# Mutations in a minibinder against a clostridial 4'-phosphopantetheinyl transferase

Target, 4'-phosphopantetheinyl transferase from Clostridia: MIYLATYEPGGSLYNREREHILGRSLLNFGLMKEYGRTWEVEQETGSKPCLKGAEDVEFNISHTRGLVVCAVADRALGVDTERIRPFKEGLMRRVCSESERGFVLEGRSEAARQERFFRLWTLKESFVKAIGRGLAFPLGDITFSLEEGAVKGSIPGWRFYQSRVYQSYIISVCAADEKGEAV

Starting binder: MLQYEIIERDGHPVLRFRKNDSRPWFSLSEKGNMVILPVPDYSDEDLEEIQKYLARNAKKFFKLLQ

Modelled complex:
Amino acid sequence: MIYLATYEPGGSLYNREREHILGRSLLNFGLMKEYGRTWEVEQETGSKPCLKGAEDVEFNISHTRGLVVCAVADRALGVDTERIRPFKEGLMRRVCSESERGFVLEGRSEAARQERFFRLWTLKESFVKAIGRGLAFPLGDITFSLEEGAVKGSIPGWRFYQSRVYQSYIISVCAADEKGEAV
Amino acid sequence: MLQYEIIERDGHPVLRFRKNDSRPWFSLSEKGNMVILPVPDYSDEDLEEIQKYLARNAKKFFKLLQ
């Protein structure tokens, strides 16, 4: 299940601490809805946060300007969200495989190219978060096949959900096909 | 005390709530596998209070949305 909170980007009261509070509130709301209880969140420096003493309960939180997203599942899980915006070619070359770069550049407008890039970017980031790897993962070595509104080709053993919300945001969720599956 | 009510929007139930008559409404809705919560411009203290209230009452509120 995916829980999201929107807020006015550039509101005078909004900052990174508030995004963190919203993320934890979405988590606790989701845990109470799905399990009837909460757990203490535990995080060691440089590690993905987890639920202390929970089994088969996974969560992941992502935020971007104006949106906070929390996903909760019974399997390994990652979520990423980004606002669709201009991007640098150097970033695309590092993130995208050859075929994916072609797919992005074949977009008929700047808006279409931006959307295609952030669809790929958020899928890759959601996967990296799901497997618990850091920034050193070679993103260009993974290839997704995309259609309009759908993820057609992906990574064996993993499921991907992708949605565009409020015209400006991409949300990607990566989940293992089976419970307790580890990479 | 928080005020809450169920309204209908586009054929779907929506829970909305606010701190009092002078404050904007929060909305809580479920759409497919997503739960959506637009957050109005509240103070930090009010936001934390509302979020704790939501978490404590989550089961109740989702039953009202069914």
């Amino acid at each position: 299940m995916i829980y999201l909170a929107t807020y006015e980007p550039g509101g005078s009261l909004y900052n990174r601490e508030r995004e963190h509070i919203l993320g934890r509130s979405l988590l606790n709301f989701g845990l109470m809805k799905e399990y009837g209880r909460t757990w203490e969140v535990e995080q060691e420096t440089g590690s993905k946060p987890c639920l202390k003493g929970a089994e088969d309960v996974e969560f992941n939180i992502s935020h971007t300007r104006g949106l906070v997203v929390c996903a909760v599942a019974d399997r390994a899980l990652g979520v990423d969200t980004e606002r669709i915006r201009p991007f640098k070619e150097g970033l695309m070359r590092r993130v995208c495989s050859e075929s994916e770069r072609g797919f992005v550049l074949e977009g008929r407008s700047e808006a279409a190219r931006q959307e295609r890039f952030f669809r790929l970017w958020t899928l890759k980031e959601s996967f990296v978060k799901a497997i618990g790897r850091g920034l050193a993962f070679p993103l260009g070595d993974i290839t997704f096949s995309l259609e309009e509104g759908a993820v057609k080709g992906s990574i064996p053993g993993w499921r991907f959900y992708q949605s565009r919300v409020y015209q400006s945001y991409i949300i990607s969720v990566c989940a293992a096909d089976e419970k307790g599956e580890a990479v | 005390m928080l005020q809450y009510e169920i309204i209908e929007r586009d054929g779907h139930p929506v829970l909305r709530f606010r701190k009092n008559d002078s404050r904007p409404w929060f909305s809580l809705s479920e759409k497919g596998n997503m739960v959506i919560l637009p957050v109005p411009d509240y103070s930090d203290e009010d936001l934390e209070e509302i979020q704790k209230y939501l978490a404590r009452n989550a089961k109740k509120f989702f039953k009202l949305l069914q």

All complexes described here were modelled, and the binding outcomes drawn from them are predictions rather than measurements.

## Design 1: E48R and F62S

With E48R and F62S, both in the binder's helix, the modelled interface improved greatly over the starting design. R48 kept the glutamate's packing against target I21 and added a salt bridge to the acidic target residue E17. F62 had rested on target F29 and K33, whereas the smaller serine touched only K33. Elsewhere, binder L37 and L47 gained packing against target A5 and R18, respectively. The gain could not be assigned to either mutation alone. This design became the template, the best sequence so far and the basis for further mutations and comparisons.

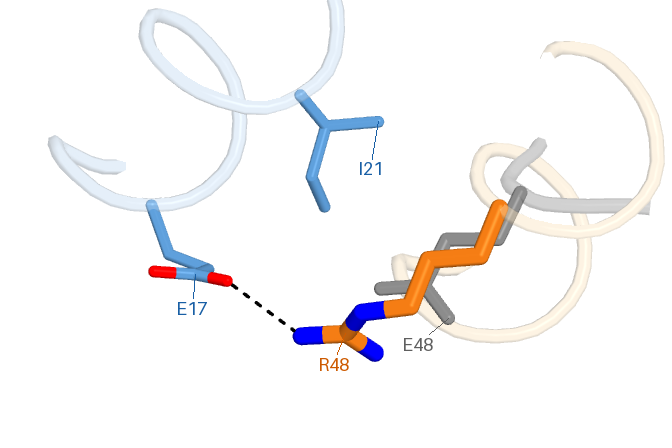
E48R beside target E17 and I21, with the old side chain in gray, the new one in orange and target residues in blue. In every panel, a dashed line is a polar contact in that particular model; the text follows the consensus of the predictions, so the two can differ.

## Design 2: Q3E, E30K and N33D

The combination of Q3E, E30K and N33D scored far below the template. Binder position 3 had no stable target contact with either side chain. K30 still packed against target M1, and D33, in a loop, retained the backbone hydrogen bond to target I2. These contacts did not explain the decline. However, E30 had formed a salt bridge with target K33 in the starting design, so a lysine there may have been electrostatically unfavorable.

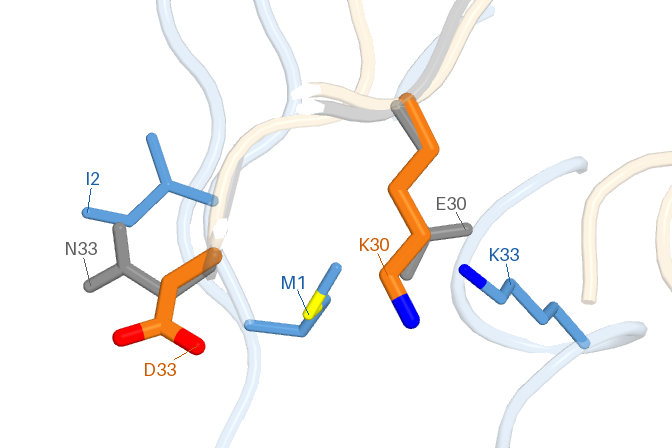
N33D and E30K with target M1, I2 and K33.

## Design 3: S27A and N33D

Predicted affinity was much lower with S27A and N33D, and the binder could not be placed reliably on the target. In the template, S27 lay in the third strand without a persistent target contact, while N33 bonded through its backbone to target I2. Without a dependable complex, the cause remained unclear.

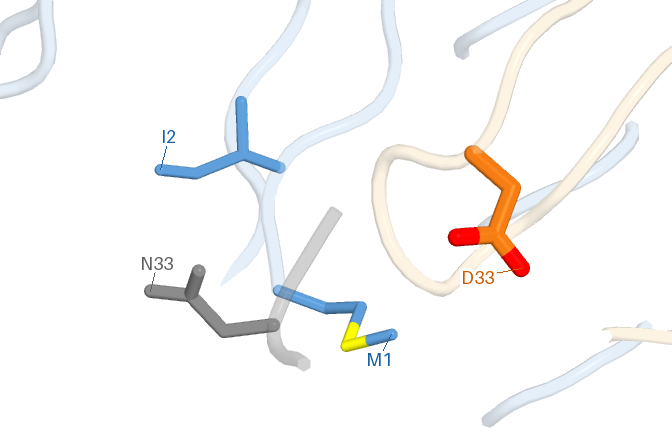
N33D with target M1 and I2, the variant laid onto the earlier design's pose.

## Design 4: E30A and R48E

E30A with R48E also scored far below the template and gave no trustworthy binding arrangement. Alanine removed the acidic side chain that had lain against target M1. Glutamate replaced the arginine that had paired with target E17 and packed on I21. The new contacts could not be assessed, but this was another steep decline in a design lacking an acid at binder position 30.

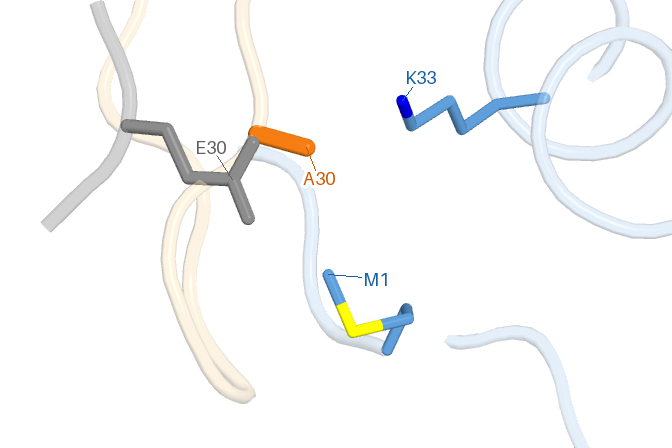
E30A with target M1 and K33.

## Design 5: E30K and K59A

The modelled interface deteriorated sharply with E30K and K59A. K30 again preserved packing against target M1. K59, in the binder's helix, had only grazed target M32 and G36, and alanine made no lasting contact. Binder L54 also lost its packing on target F29. The recurring loss of E30 suggested that negative charge near target K33 mattered, although no design changed this position alone.

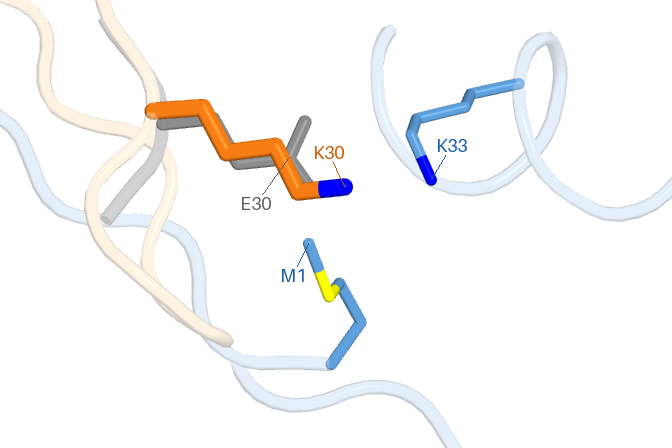
E30K with target M1 and K33.

## Design 6: P38E, Q51M and A55E

Predicted affinity was higher with P38E, Q51M and A55E. In the binder's fourth strand, P38 had made only marginal contact with target T6, whereas E38 packed against target Y166 and hydrogen-bonded to it. In the helix, M51 kept the glutamine's packing on target S25 but not on R24. A55 had scarcely reached target N28 and M32, while E55 packed on N28 and hydrogen-bonded to S25.

Binder V39 and L47 also gained packing on target Y7 and I21, respectively. Longer side chains reaching polar target groups plausibly helped, though their contributions were not separated. All three mutations were carried forward in the new template.

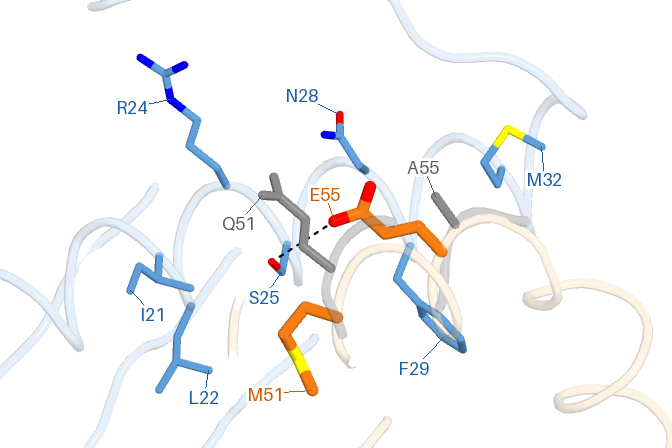
A55E and Q51M with target I21, L22, R24, S25, N28, F29 and M32.

## Design 7: I36E and D44L

I36E and D44L left predicted affinity essentially unchanged. In the fourth strand, E36 retained packing on target L4 and exchanged packing on Y166 for a hydrogen bond, while binder E38 lost its own bond to that tyrosine. In the helix, D44 had formed a salt bridge with target R18 but also sat close to the like-charged E17. Leucine packed against both, so losing an attraction may have been offset by relieving a repulsion. The template was retained.

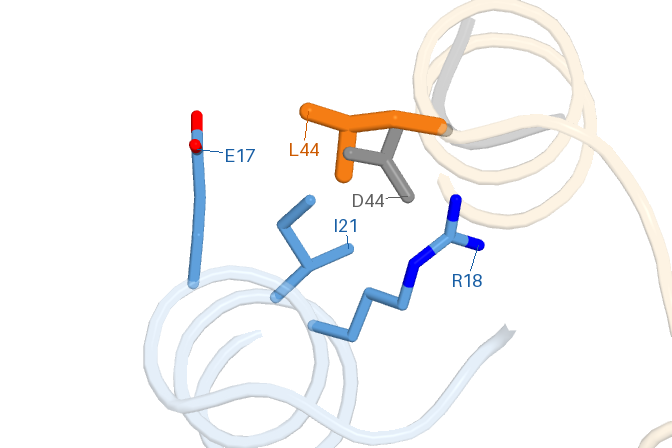
D44L with target E17, R18 and I21.

## Design 8: S43K and E55Y

The design carrying S43K and E55Y scored level with the template and was not adopted. Loop position 43 only brushed target R18, as either serine or lysine. Y55 gave up the hydrogen bond to target S25, kept packing on N28 and reached F29, while binder V39 lost contact with target Y7. Aromatic packing may have compensated for the missing hydrogen bond.

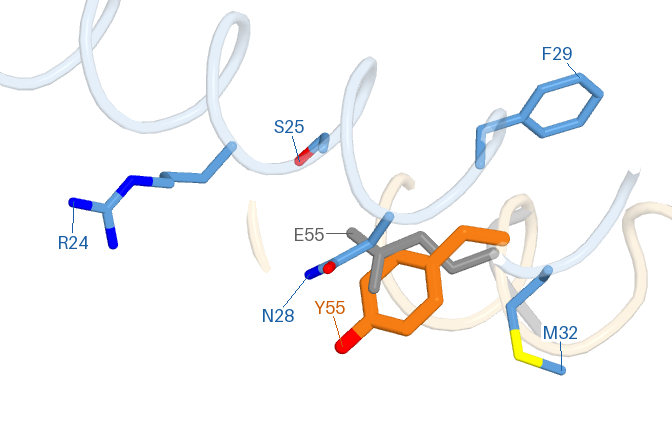
E55Y with target R24, S25, N28, F29 and M32.

## Design 9: N33D, D44L and S62M

Together, N33D, D44L and S62M produced no clear change in the modelled interface, and the template stood. D33 kept the backbone bond to target I2 but lost the hydrogen bond and packing that N33 made with Y161 in this template. L44 lay against target Y14, E17, R18 and I21, and M62 added F29 to the serine's contact with target K33. The added packing may have balanced the losses. N33D, present in designs 2 and 3, was thus not invariably harmful.

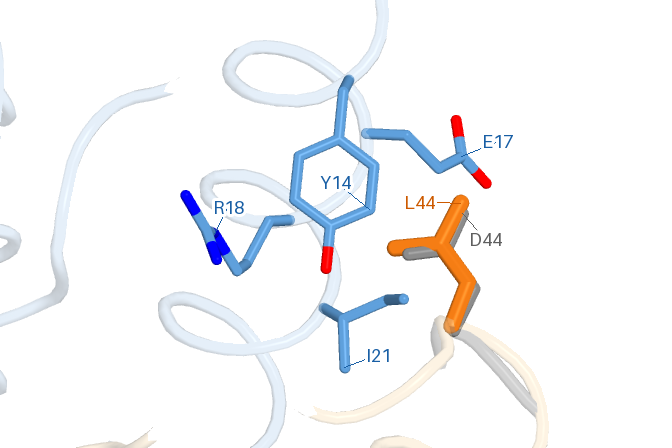
D44L with target Y14, E17, R18 and I21.

## Design 10: N33D, S43P and L54F

Predicted affinity stayed about the same with N33D, S43P and L54F, so none was kept. D33 again held target I2 through its backbone while losing Y161. Proline removed the faint contact of S43 with target R18, and binder D41 gained a salt bridge to that arginine. In the helix, F54 kept the leucine's packing on target F29 and extended to S25, suggesting room for a larger hydrophobic residue without a net benefit.

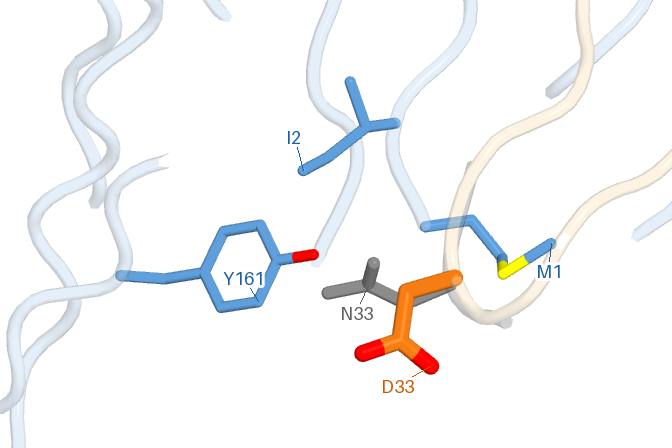
N33D with target M1, I2 and Y161.

## Design 11: L37K and E38V

L37K and E38V, adjacent in the fourth strand, lowered predicted affinity greatly. L37 had formed backbone hydrogen bonds with target L4 and T6 and packed on A5, but K37 only skimmed target T6 and Y166. V38 left Y166 and took on contacts that binder V39 had made in the template: a backbone bond to target T6 and packing on Y7 and L22. The backbone bond to target I2 also passed from binder N33 to M34. The strand pairing appeared to have slipped out of register, perhaps because lysine suited the leucine's nonpolar site poorly.

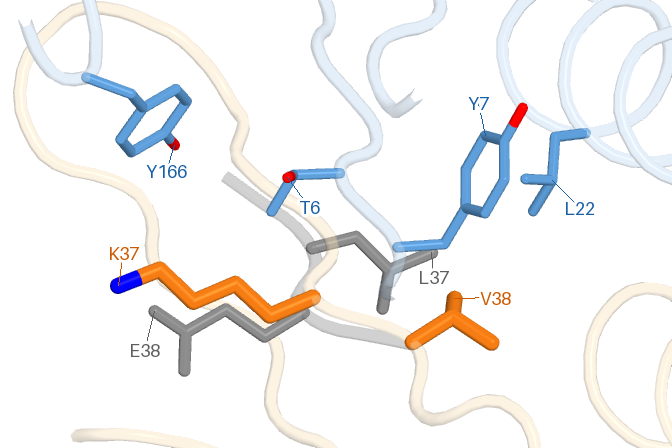
E38V and L37K with target T6, Y7, L22 and Y166, the old binder laid onto the new pose.

## Design 12: E38D, R48K and A58Y

With E38D, R48K and A58Y, the design scored below the template. The shorter D38 hydrogen-bonded to target T6 and Y166 but no longer packed on the tyrosine. K48 preserved the arginine's contacts with target E17 and I21. In the helix, Y58 touched target F29, M32 and K33, as alanine had. Around it, binder L28 lost target F29, S62 lost K33, and E55 lost its bond to S25. The bulky ring may have held its neighbors away from the target, although the change at position 38 could also have contributed.

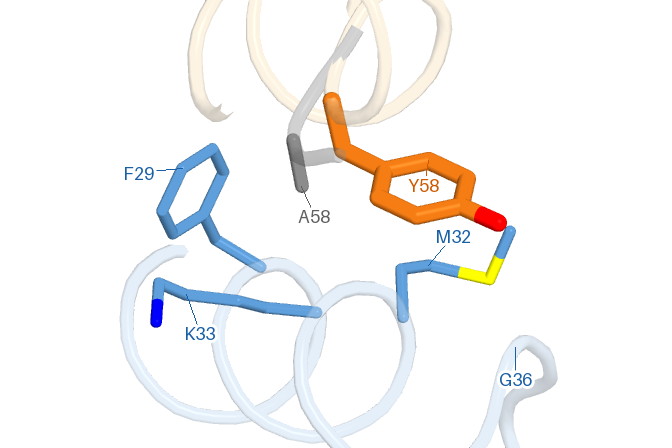
A58Y with target F29, M32, K33 and G36.

## Design 13: E30D, V35L and D44E

The modelled interface neither improved nor deteriorated appreciably with E30D, V35L and D44E, and the template was unchanged. D30 remained acidic and made only slight contact with target M1. In the fourth strand, L35 kept the backbone bonds to target I2 and L4 and the packing on Y3, while adding F29 and K33. E44 stayed near target E17 and lost the salt bridge to R18, which binder D41 took up. The tolerance of D30 was consistent with charge mattering more than length at that position.

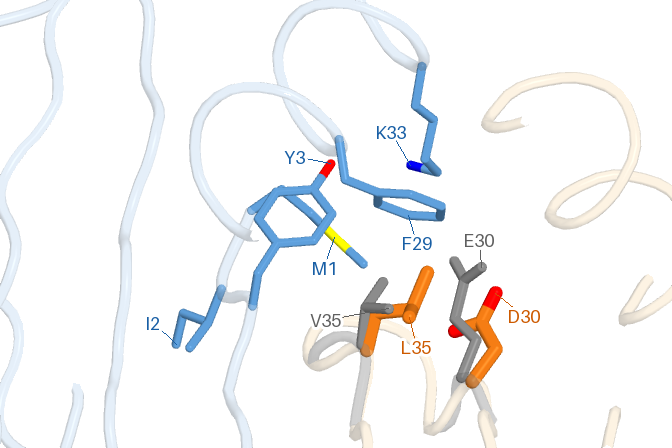
V35L and E30D with target M1, I2, Y3, F29 and K33.

## Design 14: V35I, E38N and V39I

Predicted affinity was lower with V35I, E38N and V39I, all in the fourth strand. I35 and I39 preserved the backbone pairing. I35 added packing on target M1, F29 and K33, while I39 kept L22 but lost Y7. N38 lost both the bond and the packing with target Y166, barely reaching T6, and binder E55 lost its bond to target S25. Disengagement from Y166 was a plausible cause, though it was not isolated.

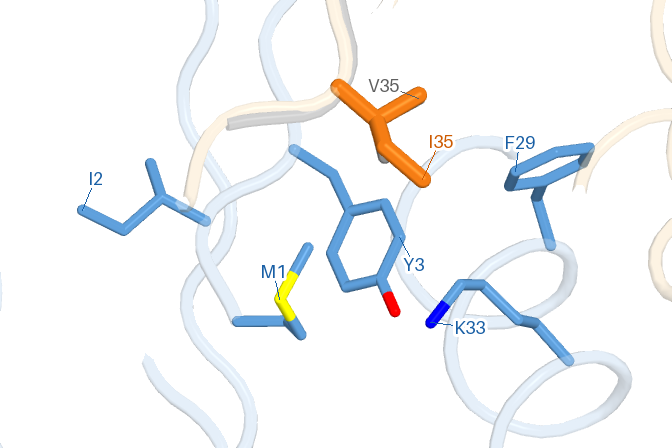
V35I with target M1, I2, Y3, F29 and K33.

## Design 15: E38P, E55A and S62F

Restoring the starting residues through E38P, E55A and S62F made the modelled interface deteriorate markedly. P38 made only glancing contact with target T6 and Y166, and A55 packed on target N28 without bonding to S25. F62 regained target F29 alongside K33. Binder L37 and V39 lost their packing on target A5 and Y7, respectively. Proline, which lacks a backbone NH and fits strands poorly, may have loosened this segment. The retained R48 and M51 did not suffice to sustain the earlier gains.

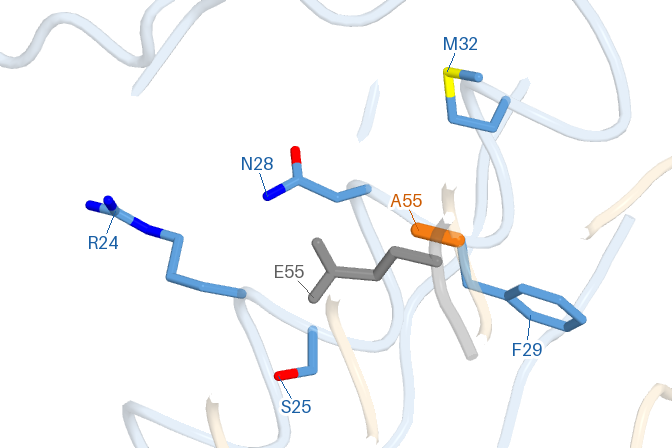
E55A with target R24, S25, N28, F29 and M32.

## Design 16: D44E and R48E

D44E with R48E scored about the same as the template. Both glutamates packed on target I21, but the salt bridges from binder position 44 to target R18 and from position 48 to E17 disappeared. Binder D41 again paired with R18, perhaps compensating. The bridge to E17 thus appeared dispensable in this background, which pointed tentatively to F62S in the gain of design 1 and E30A in the decline of design 4.

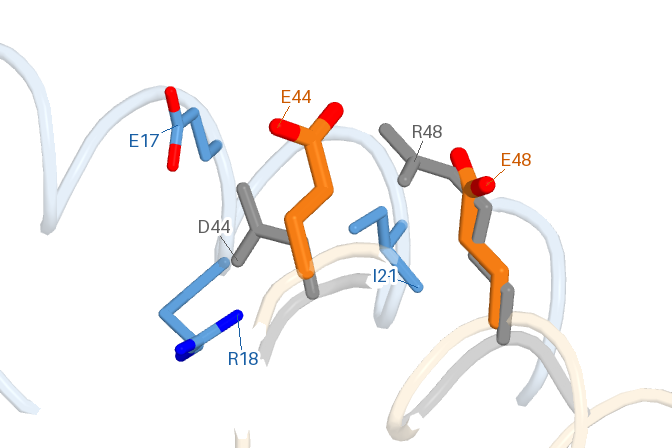
D44E and R48E with target E17, R18 and I21.

## Final design and target preferences

Design 6 remained the best overall, carrying P38E, E48R, Q51M, A55E and F62S. It scored far above the starting design, and its interface was predicted with confidence.

Final sequence: MLQYEIIERDGHPVLRFRKNDSRPWFSLSEKGNMVILEVPDYSDEDLREIMKYLERNAKKFSKLLQ

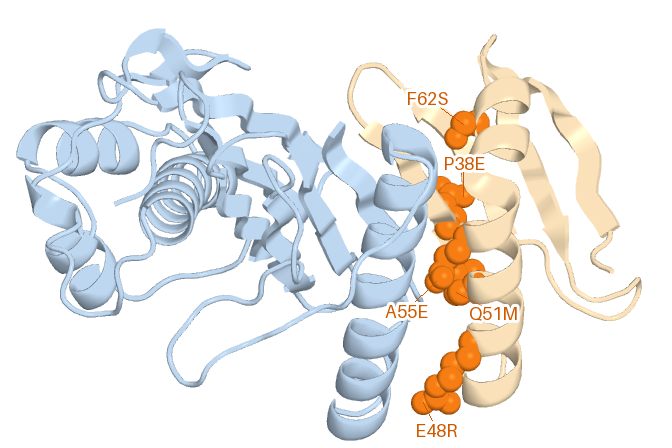
The whole final complex, with the target in pale blue, the binder in pale orange and side chains that differ from the start as orange spheres.

The predictions favored a binder strand paired in register with the target's first strand, through backbone bonds from N33, V35, L37 and V39 to target I2, L4 and T6. Nonpolar side chains suited binder positions 34, 35, 37 and 39. Glutamate was preferred at 38, where it engaged target Y166, and every design replacing it scored lower. An acid was favored at position 30, near target K33.

Along the binder's helix, the models favored nonpolar L47, M51 and L54 against the target surface formed by I21, L22, S25 and F29. Position 55 accommodated glutamate or tyrosine against target N28, and a small alanine suited 58. Serine or methionine served at 62, while positions 43, 44 and 48 tolerated varied chemistry.

The predictions argued against lysine or alanine at binder position 30, lysine at 37, shorter residues or proline at 38, and aromatic bulk at 58 or 62. Because every design combined mutations, these preferences remained inferences.